Nanobody recognition of ribosome-binding factor A

The target is ribosome-binding factor A from the Patescibacteria group: MTELRVKRFNELIKIELGKIIFDFLDVKPGVLVTVTRVITAPDLFSAAIFISVYPDSKANETFNKLNRLVYQIQQLLNKKLKVRPVPKIIFKRDINPEEAARVEELLKNINE

The starting nanobody, numbered sequentially like the target: QVQLQESGGGLVQAGGSLRLSCAASGNFFRIGRMGWYRQAPGKEREFVAGINRFGRPNYADSVKGRFTISRDNAKNTVYLQMNSLKPEDTAVYYCAVLAKPASNPFAFSYYWGQGTQVTVSS

This is the structural model for those sequences.
């Protein structure tokens, strides 16, 4: 029961944060951003938001922008979620081999 | 796949006007910020104007007061009204659209059009 509740909550956070980040994070052309997974602590007080950035050389800049917006993103997430407490979000870098293949395909469409 | 179709480029005399259009189509989950970049021969592609999905524009300093960006969300189309054109505005103008492709709605990046030539003669 607790594991299923946390997994369902992770999906909810992933969906809602995906929308918020898309609306407010300004990235430069040639940068691909993916929200890959969300891991919420069992007590629901904190959540790690894993984000993959391609190319790697743009990851630090992108995370700096995310962290400058974290308070605003958190406030928007709080408004969307009806559960209390709303977990404090922490952005973390993710490198996923399966996403690397996906990134290559998406870049063909962007660059052509 | 997100596909962009630019139109409205051409040859115009200095002081004249052109209106560029760019329609986004294809398999996308959401369209976000839209904008225009340009590339003159021998130069890098540079930002011209952008407009977020809420309609707030921003402009490069070189075009402020002369260019106006707008969008029609129902048509997924962005427009660039270019007035008081100068020879230094000569470039290929590229539409750029931030999108979540249908194939991965948790990812987003910019997609580019093929470009439209704008030539301003003296």
């Amino acid at each position: 029961m607790t594991e299923l509740r946390v997994k369902r909550f992770n999906e909810l956070i992933k969906i809602e944060l995906g929308k918020i980040i898309f609306d407010f994070l300004d990235v430069k052309p040639g940068v691909l951003v993916t929200v890959t997974r969300v891991i919420t602590a069992p007590d629901l007080f904190s959540a790690a938001i894993f984000i993959s950035v391609y190319p790697d050389s743009k990851a630090n800049e992108t995370f700096n922008k995310l962290n400058r917006l974290v308070y605003q993103i958190q406030q928007l997430l709080n408004k969307k979620l009806k559960v209390r407490p709303v977990p404090k979000i922490i952005f973390k870098r993710d490198i996923n081999p399966e996403e690397a293949a996906r990134v290559e395909e998406l870049l063909k469409n962007i660059n052509e | 796949q997100v596909q962009l179709q630019e139109s409205g480029g051409g040859l115009v005399q200095a002081g004249g006007s052109l209106r560029l259009s760019c329609a986004a189509s294809g398999n996308f989950f959401r369209i976000g910020r839209m904008g225009w970049y340009r590339q003159a021969p021998g130069k890098e592609r540079e930002f011209v104007a952008g407009i977020n999905r809420f309609g707030r524009p921003n402009y490069a300093d070189s075009v402020k007061g002369r260019f106006t960006i707008s969008r029609d969300n129902a048509k997924n189309t962005v427009y660039l009204q270019m007035n008081s054109l100068k020879p230094e505005d000569t470039a290929v103008y590229y539409c750029a659209v931030l999108a979540k492709p249908a194939s991965n709605p948790f990812a987003f990046s910019y997609y580019w059009g093929q470009g439209t030539q704008v030539t301003v003669s003296s």

Every structure and every effect on binding described here is a computed prediction rather than a measurement.

The first candidate carries Pro101His in the binder's CDR3, and predicted binding is reduced. The proline rests against target Leu106, while the histidine variant cannot be placed reliably. Proline also restricts the backbone, so its loss may loosen the loop. The starting design remains the current lead.

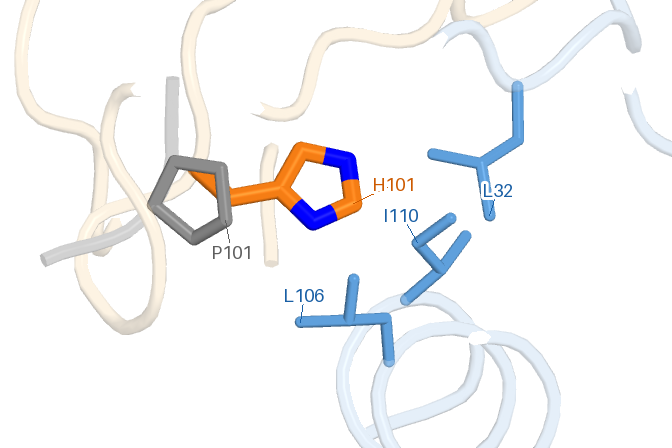
Pro101His near target Leu32, Leu106 and Ile110, with the old side chain gray, the new one orange and target residues blue. Dashes in these pictures mark polar contacts in a single prediction; the text counts only contacts that most of the models share.

With Gly32Ile/Tyr111Gly, predicted binding is much weaker. Binder Gly32, in CDR1, grazes target Phe22, and Tyr111, in CDR3, lies against target Ile110. The variant's binding mode is uncertain, and either added bulk at the first site or a missing ring at the second could be responsible.

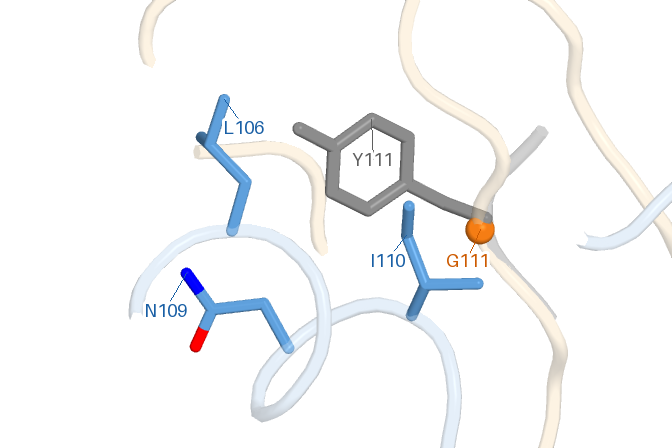
Tyr111Gly, overlaid on the earlier pose, near target Leu106, Asn109 and Ile110.

Phe106Met/Tyr111Leu is expected to be a weaker binder. In CDR3, Phe106 covers Lys14 and Ile15 of a target helix, while Tyr111 meets target Ile110. Both replacements are hydrophobic but lack a flat ring, which may matter at either site; the model offers no dependable arrangement to check.

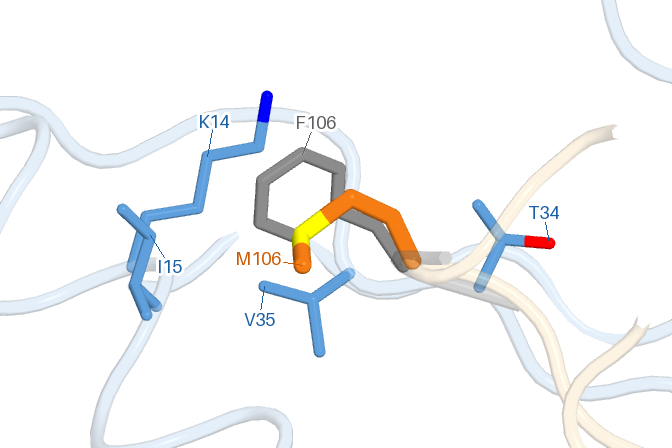
Phe106Met beside target Lys14, Ile15, Thr34 and Val35.

Phe108Leu greatly reduces predicted binding. This CDR3 phenylalanine sits among target Ile21, Phe22, Val27 and Val33, and its backbone hydrogen-bonds to that of Val33. The variant has no well-defined placement, plausibly because leucine is too small to fill this hydrophobic pocket between helix and strand.

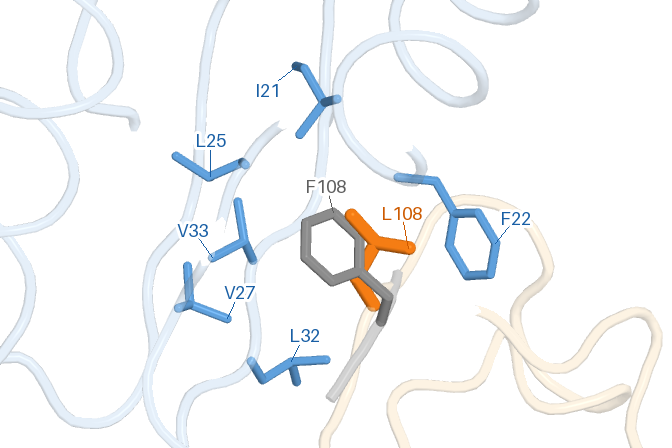
Phe108Leu among target Ile21, Phe22, Val27 and Val33.

For Gly32Tyr, predicted binding is far weaker, and the complex is uncertain. Binder Gly32 lies just within reach of target Phe22. Because this edit comes alone, it suggests that the site has no room for a large side chain, or that CDR1 needs glycine's backbone freedom.

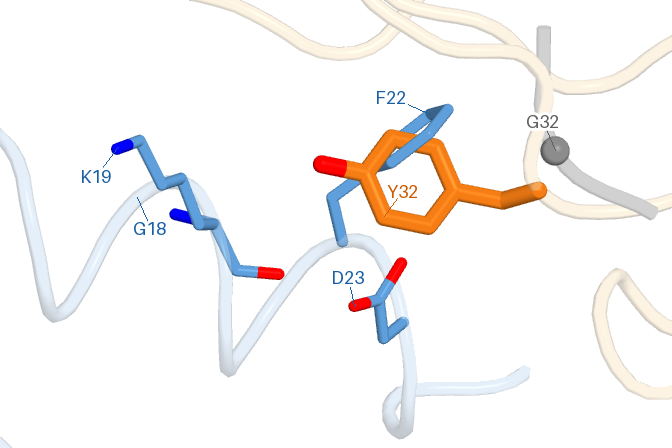
Gly32Tyr, overlaid on the earlier pose, near target Lys19, Phe22 and Asp23.

Tyr110Asp is expected to be a much weaker binder. The CDR3 tyrosine lies along the target loop formed by Val27, Lys28 and Pro29. No reliable complex emerges with aspartate, whose short, charged side chain probably cannot replace that broad contact, even with a lysine nearby.

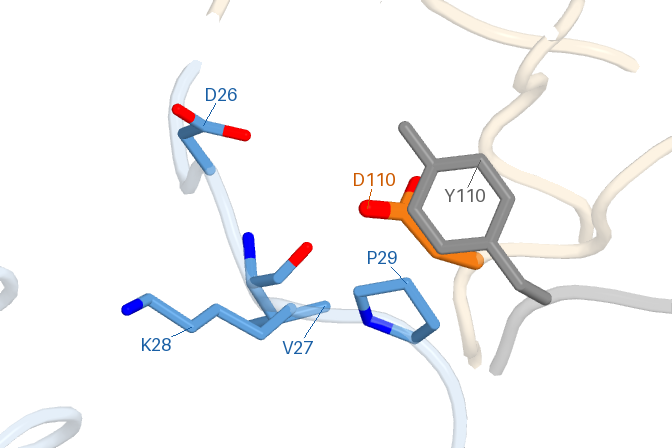
Tyr110Asp beside target Asp26, Val27, Lys28 and Pro29.

With Ala107Ser in CDR3, predicted binding is improved. Alanine only rests against Thr34 on the target strand, whereas serine keeps that contact and adds a hydrogen bond to it. The polar pairing apparently outweighs two losses: binder Pro101 eases away from target Leu106, and binder Ser109 gives up its hydrogen bond to the backbone of target Val31. This candidate becomes the current lead.

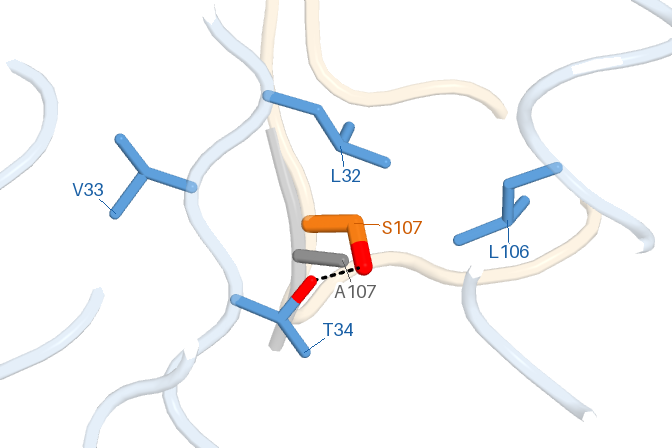
Ala107Ser beside target Leu32, Val33 and Thr34.

Gly32Leu/Phe54Tyr sharply reduces predicted binding, leaving the variant's position in doubt. In the current lead, Phe54 of CDR2 touches target Asp23 and Phe24, and Gly32 skims target Phe22. The result fits the earlier setbacks from enlarging Gly32, although the tyrosine's new hydroxyl may contribute.

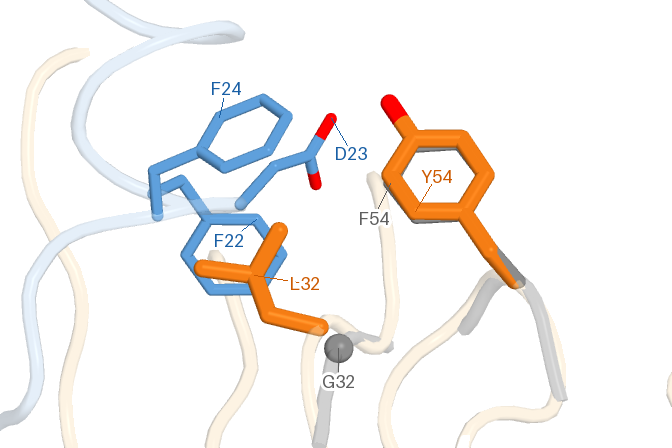
Gly32Leu/Phe54Tyr, overlaid on the earlier pose, near target Phe22, Asp23 and Phe24.

Predicted binding is also much weaker for Leu98Val/Phe108Asn. Both original CDR3 residues contact target Phe22. Valine shortens one, and asparagine offers a polar amide to the hydrophobic pocket filled by the other. The variant is not placed convincingly, and the two effects cannot be separated.

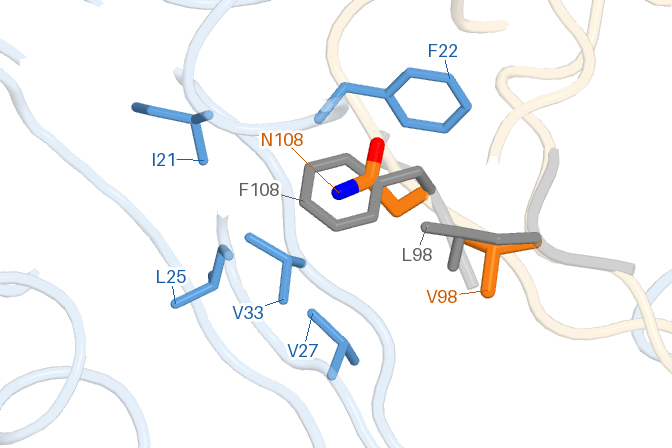
Leu98Val/Phe108Asn, overlaid on the earlier pose, near target Ile21, Phe22, Val27 and Val33.

Tyr110Glu/Tyr111Phe is expected to be a far weaker binder, with no settled binding mode. In the current lead, Tyr110 covers target Lys28 and Pro29, and Tyr111 touches target Ile110. Trading a ring for an acid echoes Tyr110Asp, but the hydroxyl removed from Tyr111 could matter too.

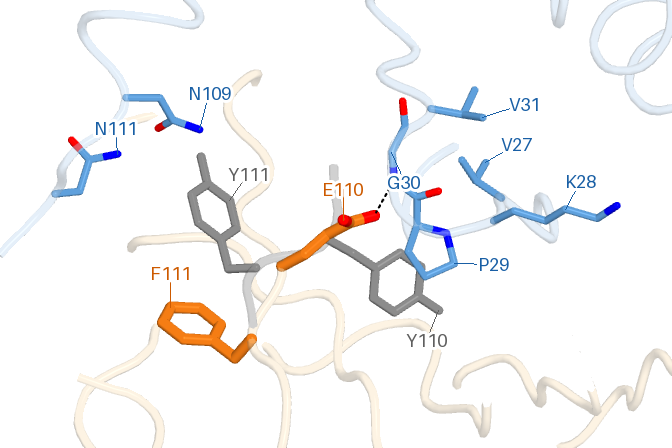
Tyr110Glu/Tyr111Phe near target Val27, Lys28, Pro29 and Asn109.

Phe106Leu strongly reduces predicted binding. Leucine keeps the backbone hydrogen bond to target Val35 and the contact with target Lys14, but no longer reaches Ile15. Backbone pairing thus seems insufficient without a side chain that covers both helix residues.

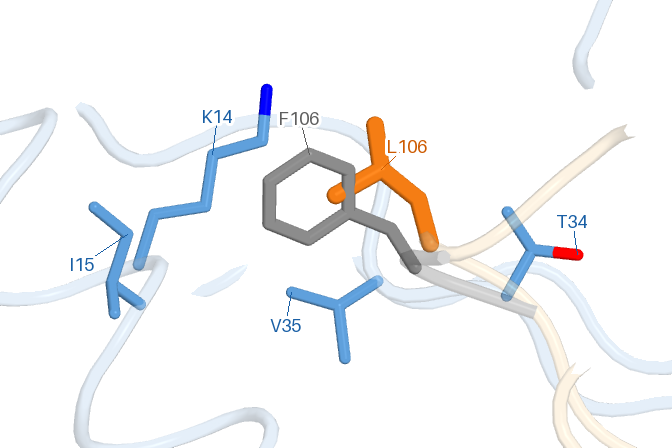
Phe106Leu beside target Lys14, Ile15 and Val35.

Pro101His returns, now alongside Ser107, and predicted binding is weaker. Proline only brushes target Leu106, and histidine only brushes target Leu32 and Leu106. Binder Arg33 gains a salt bridge to target Asp26, and binder Ala96 meets target Pro29. However, Phe108 loses target Val27 and Ser109 loses target Leu32, suggesting a less snug CDR3.

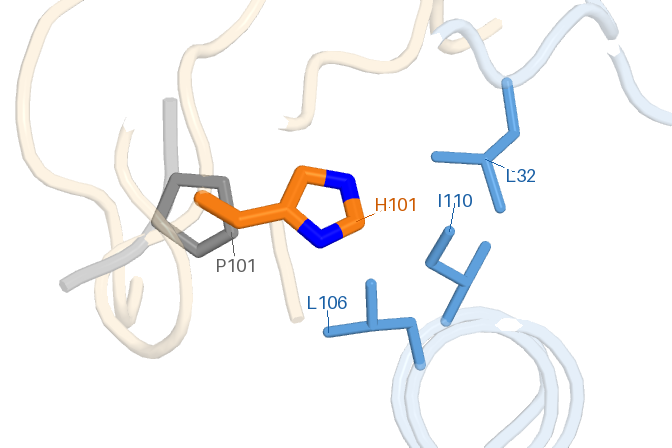
Pro101His near target Leu32, Leu106 and Ile110.

With Arg53Tyr/Pro101Ile, predicted binding is greatly reduced and the complex is poorly defined. Arg53 in CDR2 forms a salt bridge with target Asp23, which neutral tyrosine cannot reproduce. Pro101 has little target contact to lose, though replacing it could alter the loop's shape.

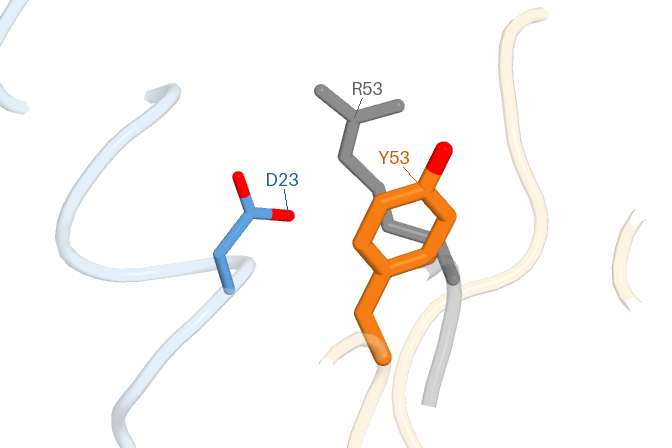
Arg53Tyr beside target Asp23.

Phe108Thr is expected to be a much weaker binder. Of the four target residues around the phenylalanine, threonine retains only Phe22, and the nanobody shifts. The backbone bonds to target Val33 and Val35 disappear, as does Ser107's hold on target Thr34. Binder Arg33, Asn52 and Tyr110 gain contacts with target Asp26, Phe24 and Val27, respectively, without making up the loss. The ring appears to keep CDR3 aligned with the target strand.

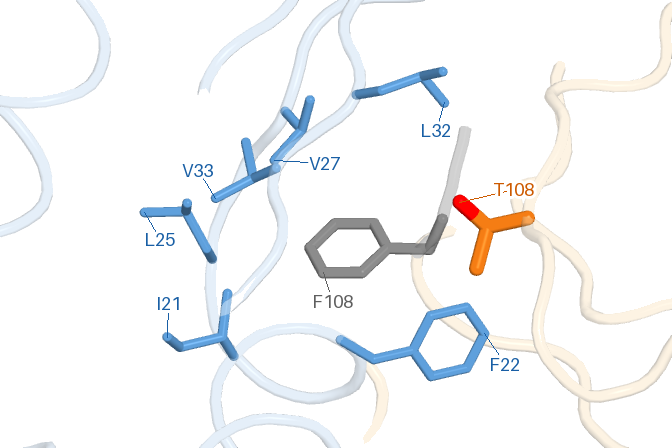
Phe108Thr among target Ile21, Phe22, Val27 and Val33.

Ser109Glu in CDR3 improves predicted binding. Serine and glutamate both lie against target Leu32, and no new hydrogen bond or salt bridge appears, so the contacts do not explain the gain. This candidate, carrying Ser107 and Glu109, is now the current lead.

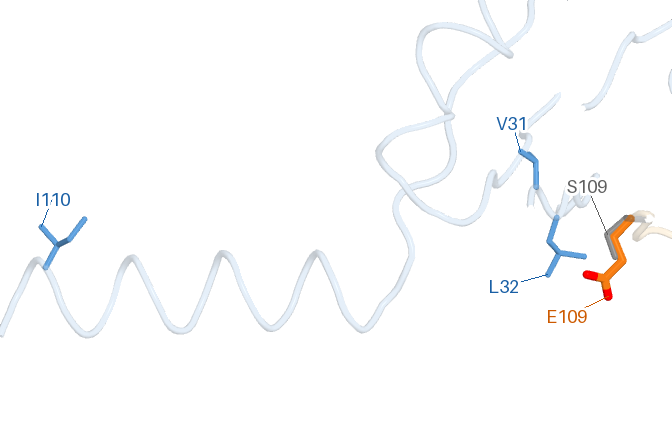
Ser109Glu near target Val31, Leu32 and Ile110.

For Lys100His/Pro101His, predicted binding is stronger. His100 keeps the lysine's contact with target Phe22 but drops its hydrogen bond to the backbone of target Gly18. His101 settles against target Leu32, where proline had no consistent partner. Elsewhere, binder Arg30 bonds to the backbone of target Lys19, Leu98 reaches target Val27, and Phe106 adds contact with target Val35. Since Pro101His alone was unfavorable in earlier backgrounds, its effect may depend on His100 or Glu109. Both histidines pass into the current lead, though neither can be credited separately.

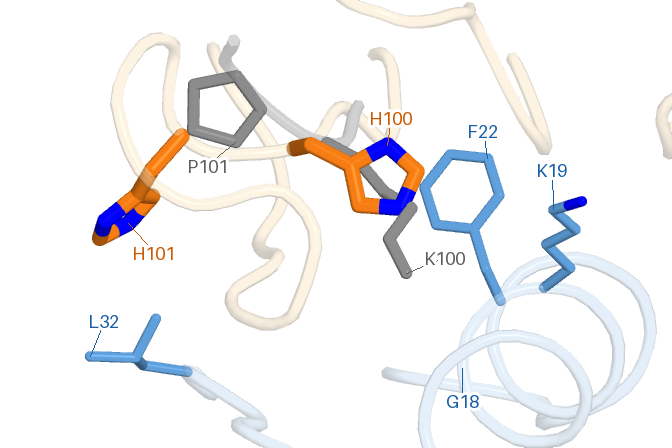
Lys100His/Pro101His near target Gly18, Lys19, Phe22 and Leu32.

Arg53Gly/Phe54Tyr makes predicted binding much weaker. Glycine exchanges the salt bridge to target Asp23 for a backbone hydrogen bond. Tyrosine keeps target Asp23 and Phe24 and adds Leu76, while binder Arg30 loses its bond to target Lys19. The missing charge is a plausible cause, but Phe54Tyr is never tested alone.

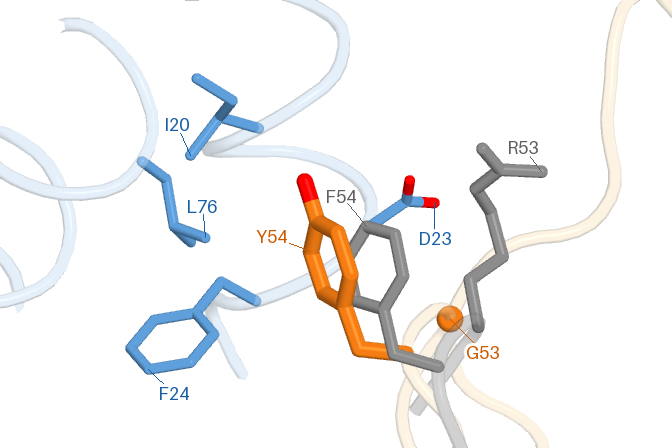
Arg53Gly/Phe54Tyr, with the old binder overlaid on the new pose, near target Asp23, Phe24 and Leu76.

Arg53Ala/Phe106Tyr is expected to be a far weaker binder. Alanine scarcely reaches target Asp23, so the salt bridge is gone. Tyrosine keeps the backbone bond to target Val35 and hydrogen-bonds to target Glu11, but its ring retains only Lys14, losing Ile15 and Val35. Binder Leu98 also leaves target Val27. One new hydrogen bond seems a poor return for these combined losses.

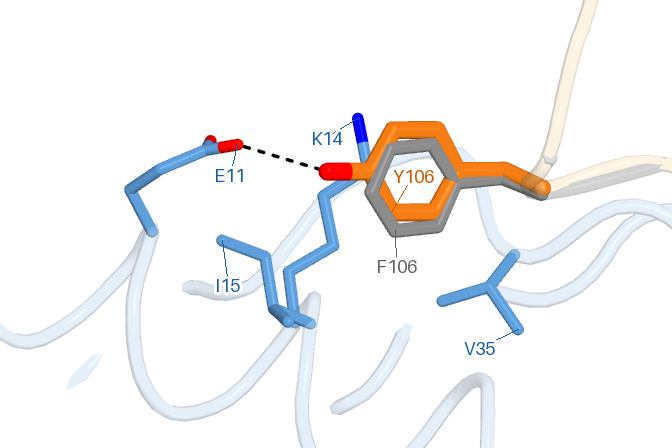
Phe106Tyr beside target Glu11, Lys14, Ile15 and Val35.

With Leu98Gly/Tyr110Lys, predicted binding is greatly reduced. Glycine gives up leucine's contacts with target Phe22 and Val27. Lysine still lies along the target loop, adding a salt bridge to Asp26 and hydrogen bonds to the backbones of Val27 and Gly30. Yet the nanobody moves, and its Arg30 loses its hold on target Lys19, Phe22 and Asp23. Polar gains at the loop apparently cannot offset the lost grip on the helix.

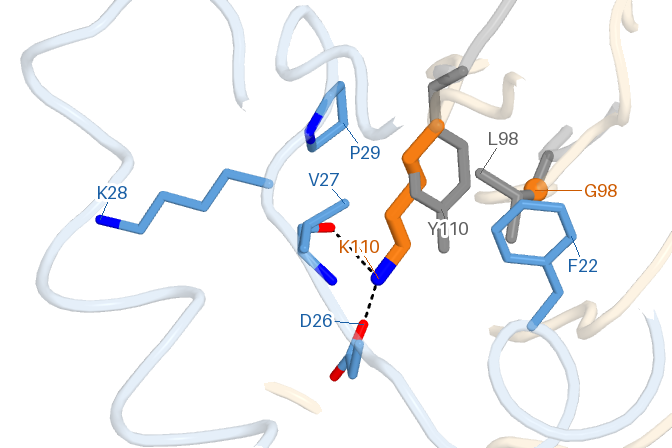
Leu98Gly/Tyr110Lys near target Phe22, Asp26, Val27, Lys28 and Pro29.

The best design overall is Lys100His/Pro101His/Ala107Ser/Ser109Glu. Its predicted binding is much stronger than that of the starting nanobody, and its interface is modelled with confidence.

The final sequence: QVQLQESGGGLVQAGGSLRLSCAASGNFFRIGRMGWYRQAPGKEREFVAGINRFGRPNYADSVKGRFTISRDNAKNTVYLQMNSLKPEDTAVYYCAVLAHHASNPFSFEYYWGQGTQVTVSS

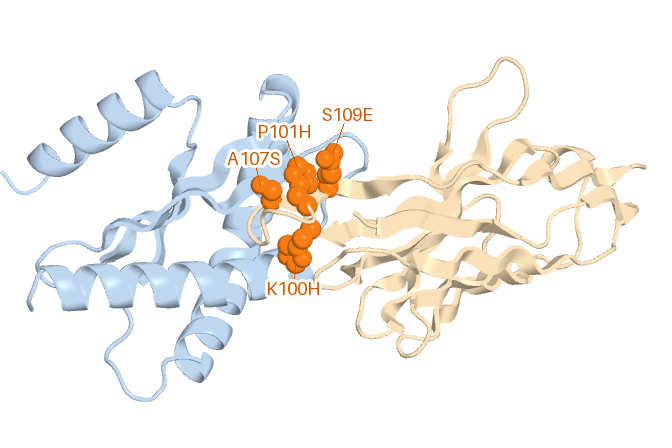
The final complex, with the target pale blue, the binder pale orange and the side chains that differ from the start as orange spheres.

For this target, the predictions favor a CDR3 that pairs its backbone with target Val33 and Val35 and anchors itself with aromatic rings. Binder Phe108 fills the pocket of target Ile21, Phe22, Val27 and Val33, Phe106 covers target Lys14 and Ile15, and Tyr110 lies along the loop from Val27 to Pro29. A small hydroxyl side chain at binder position 107 suits target Thr34. Glu109 is favored for reasons that remain unclear, and histidines at 100 and 101 are favored as a pair. On evidence from combined edits, it is prudent to keep hydrophobic Leu98 against target Phe22 and positive Arg53 against target Asp23, which binder Arg30 also engages.

The predictions disfavor smaller or polar side chains at binder position 108, leucine at 106, acids at 110 and bulk at 32. Added hydrogen bonds and salt bridges are not expected to help when they come at the expense of the hydrophobic anchors.